The target was a DUF3842 family protein from Clostridia.

Target sequence: MLIAVIDGQGGGIGKSLVELLKESLGDKHTIIALGTNPLATSLMLKAGADMGASGENAIVVNAPKADIIVGSIGIIAADAMLGEVTPAMARAVAASSAEKVLIPINRCGITVAGVVDEPLPYYINNAVETIKRIVEQDGL

Starting minibinder sequence: HRKLSKKEFREVVEQTARDFADKLAKMSPEEQAKMVSRYEGLFELANSKKDFDFVVKELKKEHKKRGVDVDVDAIAKEFLKEYGGELTEEDN

A model of the two together, with the target as the first chain:
Amino acid sequence: MLIAVIDGQGGGIGKSLVELLKESLGDKHTIIALGTNPLATSLMLKAGADMGASGENAIVVNAPKADIIVGSIGIIAADAMLGEVTPAMARAVAASSAEKVLIPINRCGITVAGVVDEPLPYYINNAVETIKRIVEQDGL
Amino acid sequence: HRKLSKKEFREVVEQTARDFADKLAKMSPEEQAKMVSRYEGLFELANSKKDFDFVVKELKKEHKKRGVDVDVDAIAKEFLKEYGGELTEEDN
């Protein structure tokens, strides 16, 4: 499967996601790092992503190709991350046929009903476990 | 897993330092204080003391050009207290 990890700002969430995905899945699946900025992409590449690209066009072109997209819920919210998530980026991610595994961070004014407040590491681990289940259901 | 070349590392740091300083120049001091993740991300990109010093130098240069009054040395010192054991002496 092709797993797209999308992040911006300082790249910390994306770095942690890539580290845990490589640890949990090994080399059986391809991880593409898609940063809204070059720092985030570079950190995800350093963390073990198989390839990476930065910027609006990179996300718009590659989001439709992914089987799974993982990142902060802000990656589907126009103007999130202090404007780093452009409307075109958010649309391309949300409209993709990929399964979206989104971490519910309340920094973009989004509250997800029924979600219990937990530390960020909890959500990162939960996202990786969710992806592991998805890839195992497909027999991969 | 693709390792960044020295050229790629320098280009990312230089570009990020410029873009970040441009954004900081438009922020209030209160907003600037909340931008710790960008400093941490840049510092985490460094694998060696030499790389870390380059990051600090570029941040200070671009901050000065734009009149951004953030104490980069203090932030770098704080980062080293928590993560300094992960830097190597190797020059890459």

All structures and outcomes described here were predicted by a model, not measured in an experiment.

The first design edited the binder at E8Q, V12I and N47E, and was expected to be a weaker binder than the start. Ile12 extended valine's contact with target Pro38 to Leu39, Glu47 replaced a hydrogen bond to target Lys46 with a salt bridge, and position 8 stayed off the interface. These apparent gains did not explain the loss, and the start remained the running best.

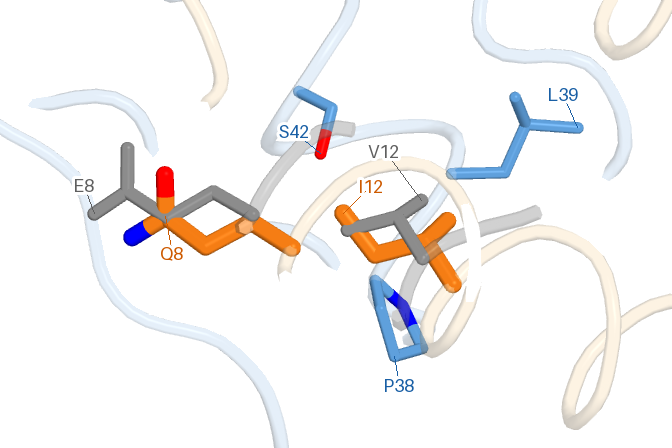
V12I and E8Q are shown with target Pro38, Leu39 and Ser42, with old side chains gray, new ones orange and target residues blue. The close-ups each come from a single predicted structure, whose polar contacts are dashed; some don't hold up in repeat predictions, and the text doesn't count them.

S37D and R38K, both in the binder's third helix, gave what was expected to be a stronger binder. Ser37 had only grazed target Gly10, whereas Asp37 formed a salt bridge with target Arg107. Lys38 gave up arginine's hydrogen bond to the backbone of target Gln9 but kept the packing there and the salt bridge to Glu84. The added charge pair plausibly helped, and this design became the running best.

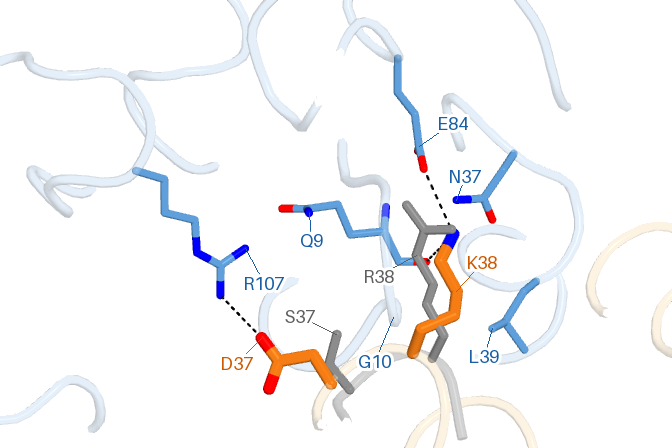
R38K and S37D are shown with target Gln9, Gly10, Glu84 and Arg107.

With K23L, N47D and K57R, the next design was expected to be a stronger binder again. Loop residue Asp47 turned the hydrogen bond to target Lys46 into a salt bridge. In the first helix, Leu23 traded lysine's salt bridge to target Glu84 for a light touch on hydrophobic Leu82, while position 57 made no lasting contact. Either new contact may have helped, and all three edits were carried forward.

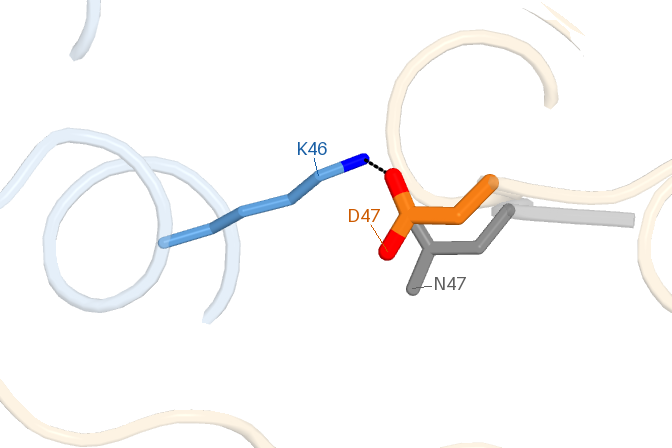
N47D is shown with target Lys46.

A weaker binder was expected from R2I, Q15R and D47E, so they were dropped. Binder Ile2 and Arg15 packed against target Leu45 and Pro38, respectively, which their predecessors had only brushed, and Glu47 kept the salt bridge to target Lys46. The contacts offered no clear cause.

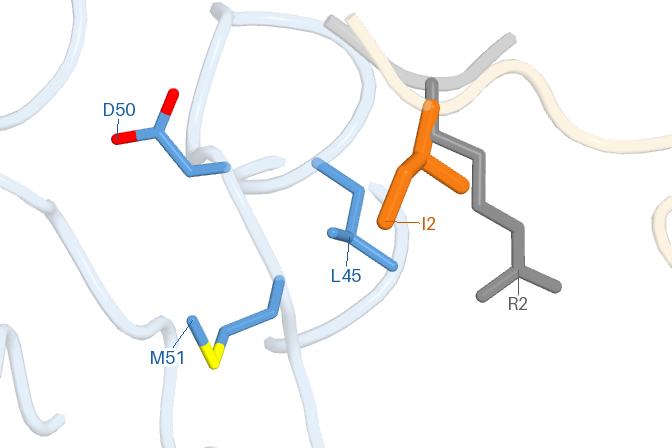
R2I is shown with target Leu45, Asp50 and Met51.

T16D paired with D47E was expected to be a much weaker binder, and the model could not place it reliably on the target. Binder Thr16 had rested against target Leu39. Burying a carboxylate beside leucine costs hydration without supplying a partner charge, a likely problem, although Glu47 may have contributed.

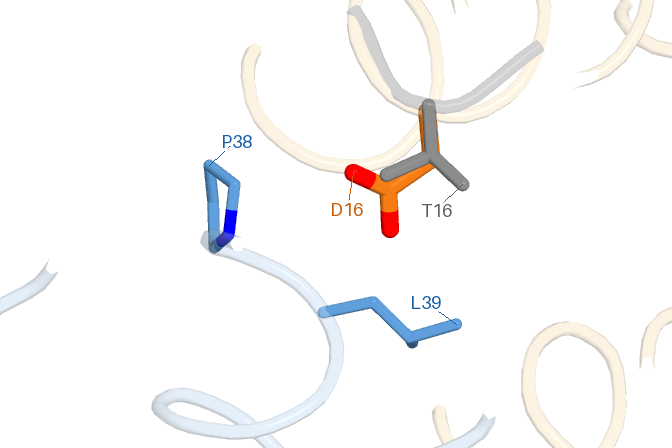
T16D, laid onto the earlier design's pose, is shown with target Pro38 and Leu39.

The design carrying M27K, V36T and K65A was expected to be a stronger binder and became the running best. Binder Met27 had skimmed target Leu82, but none of the new side chains touched the target consistently, so their contacts left the gain unexplained. In this design's model, binder Leu23 packed against target Leu82, and binder Arg2 against target Leu45.

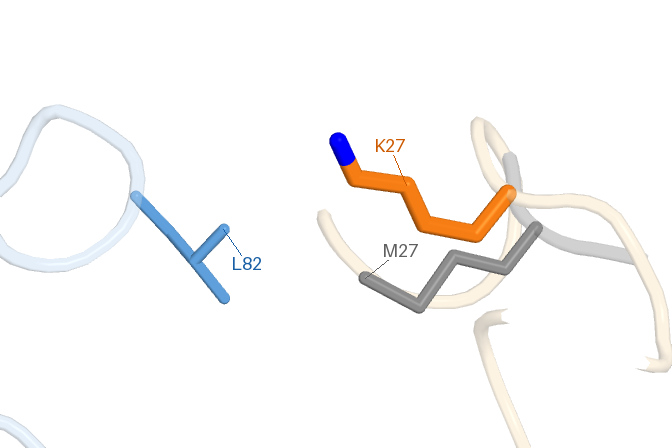
M27K is shown with target Leu82.

H1R and R2S, at the binder's N-terminus, were expected to leave it about as strong a binder as the running best, which was retained. Arg1 lost histidine's contact with target Gly48, and Ser2 only brushed target Leu45 and Ala49. This suggested that the tip of the chain contributed little.

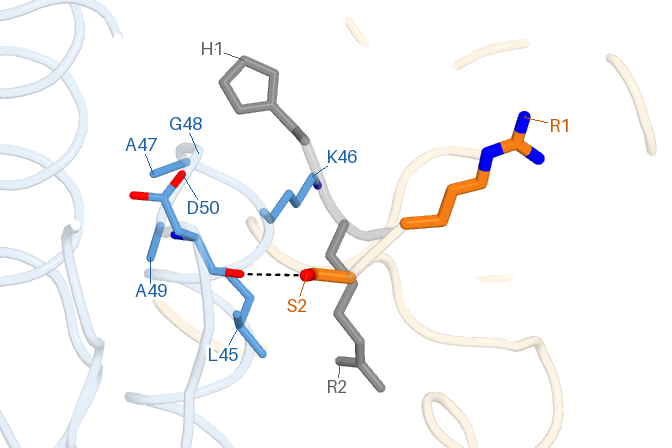
R2S and H1R are shown with target Leu45, Gly48 and Ala49.

Restoring three starting residues through L23K, D37S and K38R was expected to make a much weaker binder. Ser37 and Arg38 hydrogen-bonded to the target backbone at Gly10 and Gln9, but the salt bridge to target Arg107 and the packing on target Leu82 were gone. The hydrogen bonds apparently could not compensate, and the running best stood.

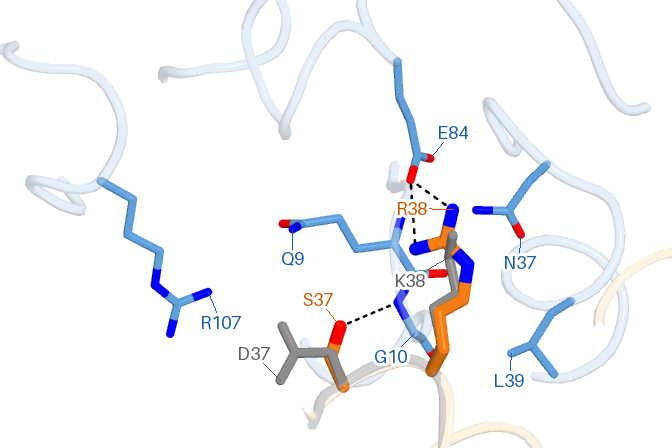
K38R and D37S are shown with target Gln9, Gly10, Glu84 and Arg107.

The design with L4H and V12S was expected to be a much weaker binder. His4 still lay against target Ser42, as leucine had. Ser12 hydrogen-bonded to that serine but gave up valine's packing on target Pro38 and Leu39, and binder Leu45 also lost touch with Leu39. Leaving this hydrophobic patch less covered probably outweighed the polar gain.

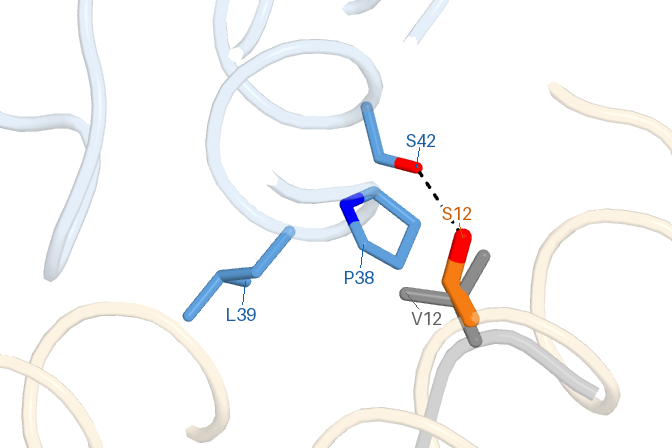
V12S is shown with target Pro38, Leu39 and Ser42.

For T16A with D47E, the expectation was a much weaker binder. Ala16 still met target Leu39, and Glu47 still paired with target Lys46. Alanine may have filled the space less well, or the longer acid may have fitted less neatly, but the contacts did not settle it.

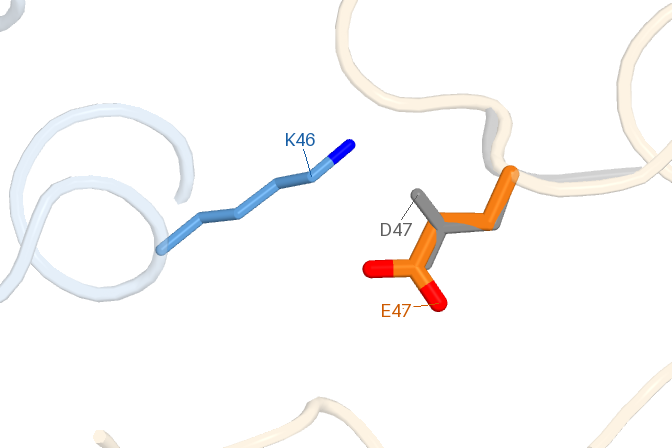
D47E is shown with target Lys46.

R2K and K38E were expected to yield a weaker binder. Lys2 stayed against target Leu45 and added a hydrogen bond to the backbone of Asp50. Glu38 still packed on target Gln9, but put a negative charge beside Glu84, where lysine had formed a salt bridge. Repulsion was the likely cost, and binder Leu45 also slipped off target Leu39.

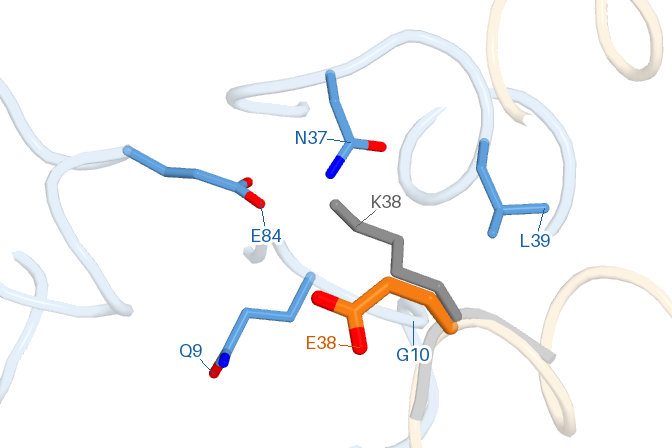
K38E is shown with target Gln9 and Glu84.

Combining V12I, T16A and E86N produced what was expected to be a much weaker binder. Ile12 kept valine's contacts with target Pro38 and Leu39, position 86 stayed clear of the target, and Ala16 hardly reached Leu39. A second large loss with alanine, this time without D47E, hinted that threonine's bulk mattered.

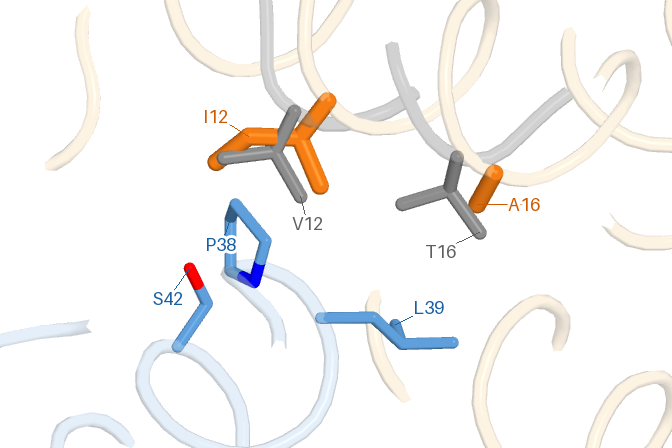
V12I and T16A are shown with target Pro38, Leu39 and Ser42.

H1T, L4Y and G41W were together expected to give a much weaker binder, and no trustworthy complex emerged. Binder His1 and Leu4 had contacted target Gly48 and Ser42. Binder Gly41, in the third helix, had sat just against target Gly10, Leu39 and Leu43, where a tryptophan ring probably had no room.

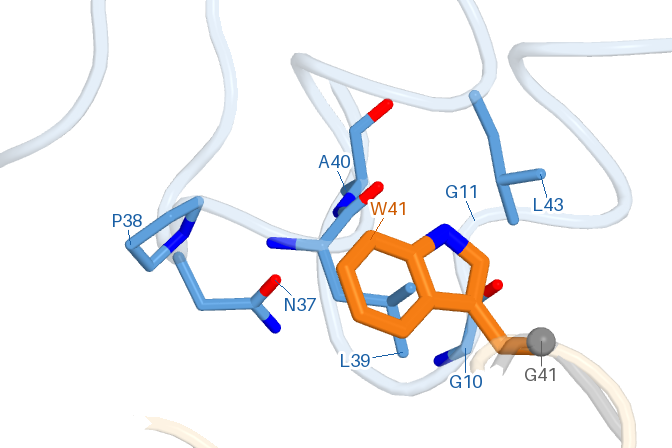
G41W, laid onto the earlier design's pose, is shown with target Gly10, Leu39 and Leu43.

A design bearing D37Y and E44M was expected to be a weaker binder. Tyr37 packed on target Gln9 and hydrogen-bonded to Arg107, while Met44 lay against target Lys15 and kept the backbone hydrogen bond to Lys46. Both had replaced salt bridges, suggesting that neutral contacts were poorer partners for these positive charges.

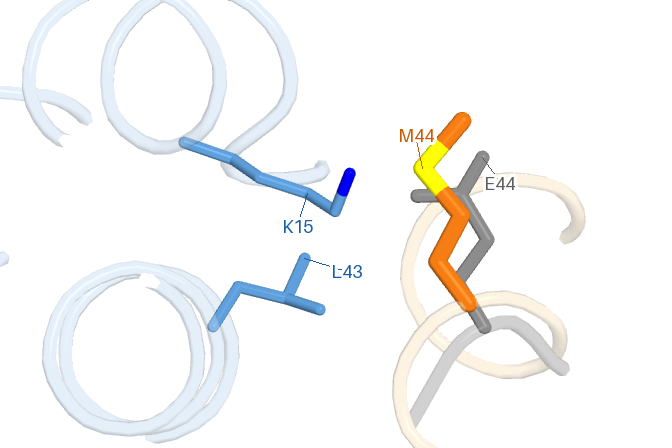
E44M is shown with target Lys15 and Leu43.

After L4V and L42K, a much weaker binder was expected, with no dependable placement on the target. Valine shortened the binder side chain facing target Ser42, and lysine put a charge where binder Leu42 had covered target Leu39. As with Asp16, charge beside this leucine was a plausible cause.

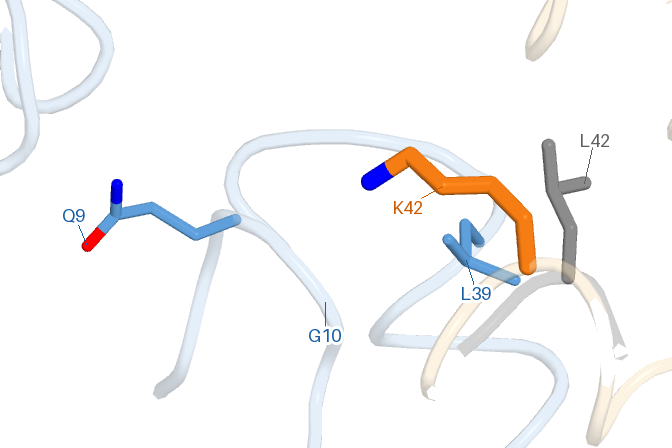
L42K, laid onto the earlier design's pose, is shown with target Gln9, Gly10 and Leu39.

The phenylalanine edits L4F, G41F and L45F were expected to make a much weaker binder, whose position on the target was uncertain. Binder Leu4 had touched target Ser42, and binder Leu45 had nestled among target Leu39, Ser42 and Leu43. Rings there and in place of Gly41 probably crowded a close-fitting surface.

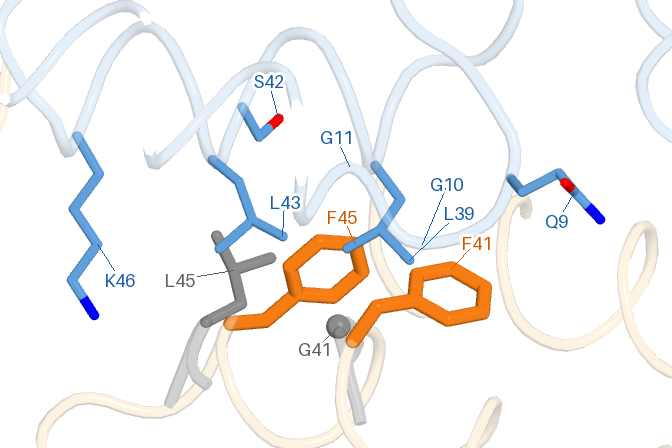
L45F and G41F, laid onto the earlier design's pose, are shown with target Gly10, Leu39, Ser42 and Leu43.

With L23I, L42I and E44I, the design was expected to be a much weaker binder. Ile23 lost contact with target Leu82, and Ile44 packed on target Lys15 and Leu43 without glutamate's salt bridge or the backbone hydrogen bond to Lys46. Ile42 still touched target Leu39, but binder Val12 no longer did. Isoleucine branches close to the backbone, which may have disturbed the fit of these helices.

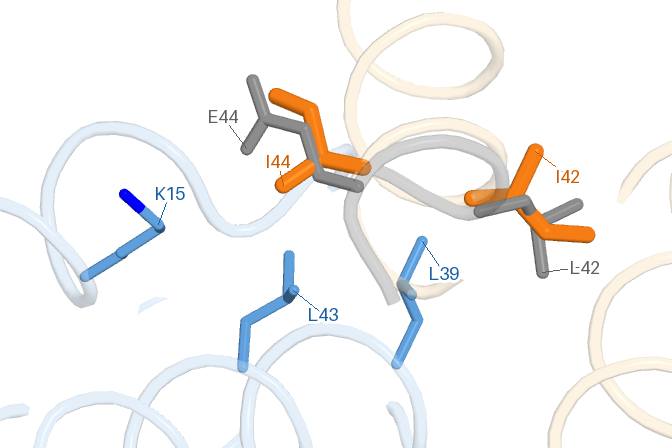
E44I and L42I are shown with target Lys15, Leu39 and Leu43.

K38H, L42I and L45F were expected to result in a much weaker binder. His38 reduced the salt bridge with target Glu84 to a hydrogen bond, and Ile42 scarcely met target Leu39. Phe45 kept leucine's contacts and added packing on target Lys46, but binder Leu4 left target Ser42. The extra bulk apparently did not repay these losses.

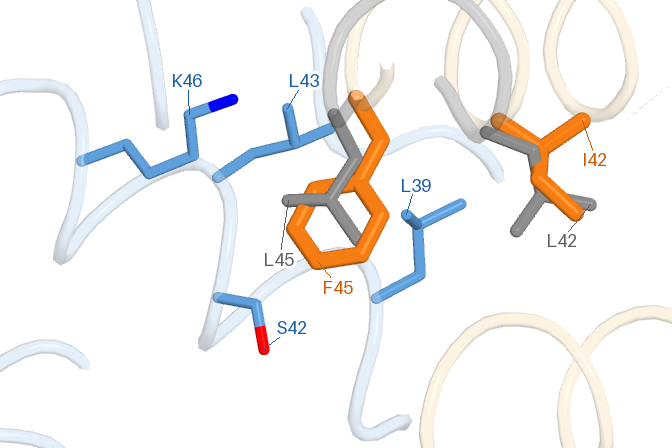
L45F and L42I are shown with target Leu39, Ser42, Leu43 and Lys46.

The design with L4T, G41I and D47Q was expected to be a much weaker binder and could not be positioned with confidence. Thr4 offered target Ser42 a smaller side chain, and Gln47 lacked the charge to pair with target Lys46. Ile41 again added bulk where glycine had allowed a close approach, though every edit at 41 had come with one at 4, leaving their effects unseparated.

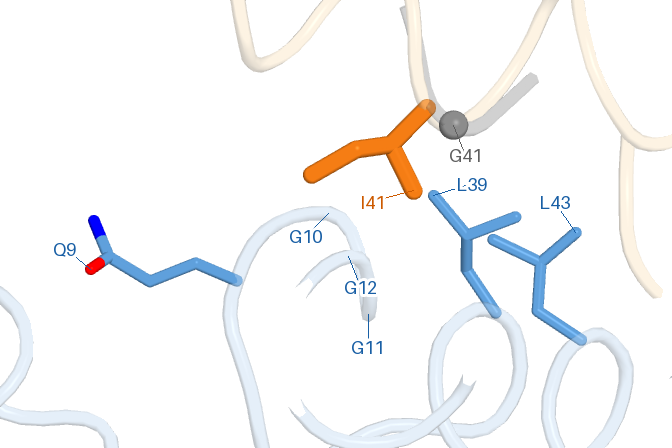
G41I, laid onto the earlier design's pose, is shown with target Gly10, Leu39 and Leu43.

The best design overall was the sixth, carrying S37D, R38K, K23L, N47D, K57R, M27K, V36T and K65A. Its interface was confidently modelled, and it was expected to be a much stronger binder than the start.

Final sequence: HRKLSKKEFREVVEQTARDFADLLAKKSPEEQAKMTDKYEGLFELADSKKDFDFVVRELKKEHKARGVDVDVDAIAKEFLKEYGGELTEEDN

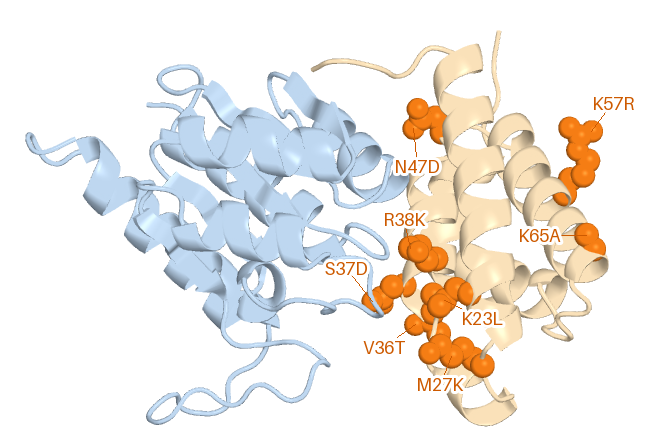
The whole final complex is shown with the target pale blue, the binder pale orange and side chains that differ from the start as orange spheres.

Edits always came in groups, so preferences at single positions remain inferences. The predictions favor snug, uncharged cover for the target's Pro38, Leu39, Ser42 and Leu43, supplied by binder Leu4, Val12, Thr16, Leu42 and Leu45. Glycine at binder position 41 appears to let the surfaces meet, and binder Leu23 covers target Leu82.

Around that core, they favor complementary charges: binder Asp37 for target Arg107, Lys38 for Glu84, Glu44 for Lys15 and Asp47 for Lys46, with the binder backbone at 44 and 45 also hydrogen-bonding to target Lys46. The binder's first two positions appear tolerant. The predictions argue against charges beside target Leu39, smaller side chains at binder positions 12 and 16, added bulk at 41 and 45, and neutralizing or reversing the paired charges. Glutamate at binder position 47 is also best avoided: although it could form the salt bridge, it appeared only in designs expected to be weaker binders.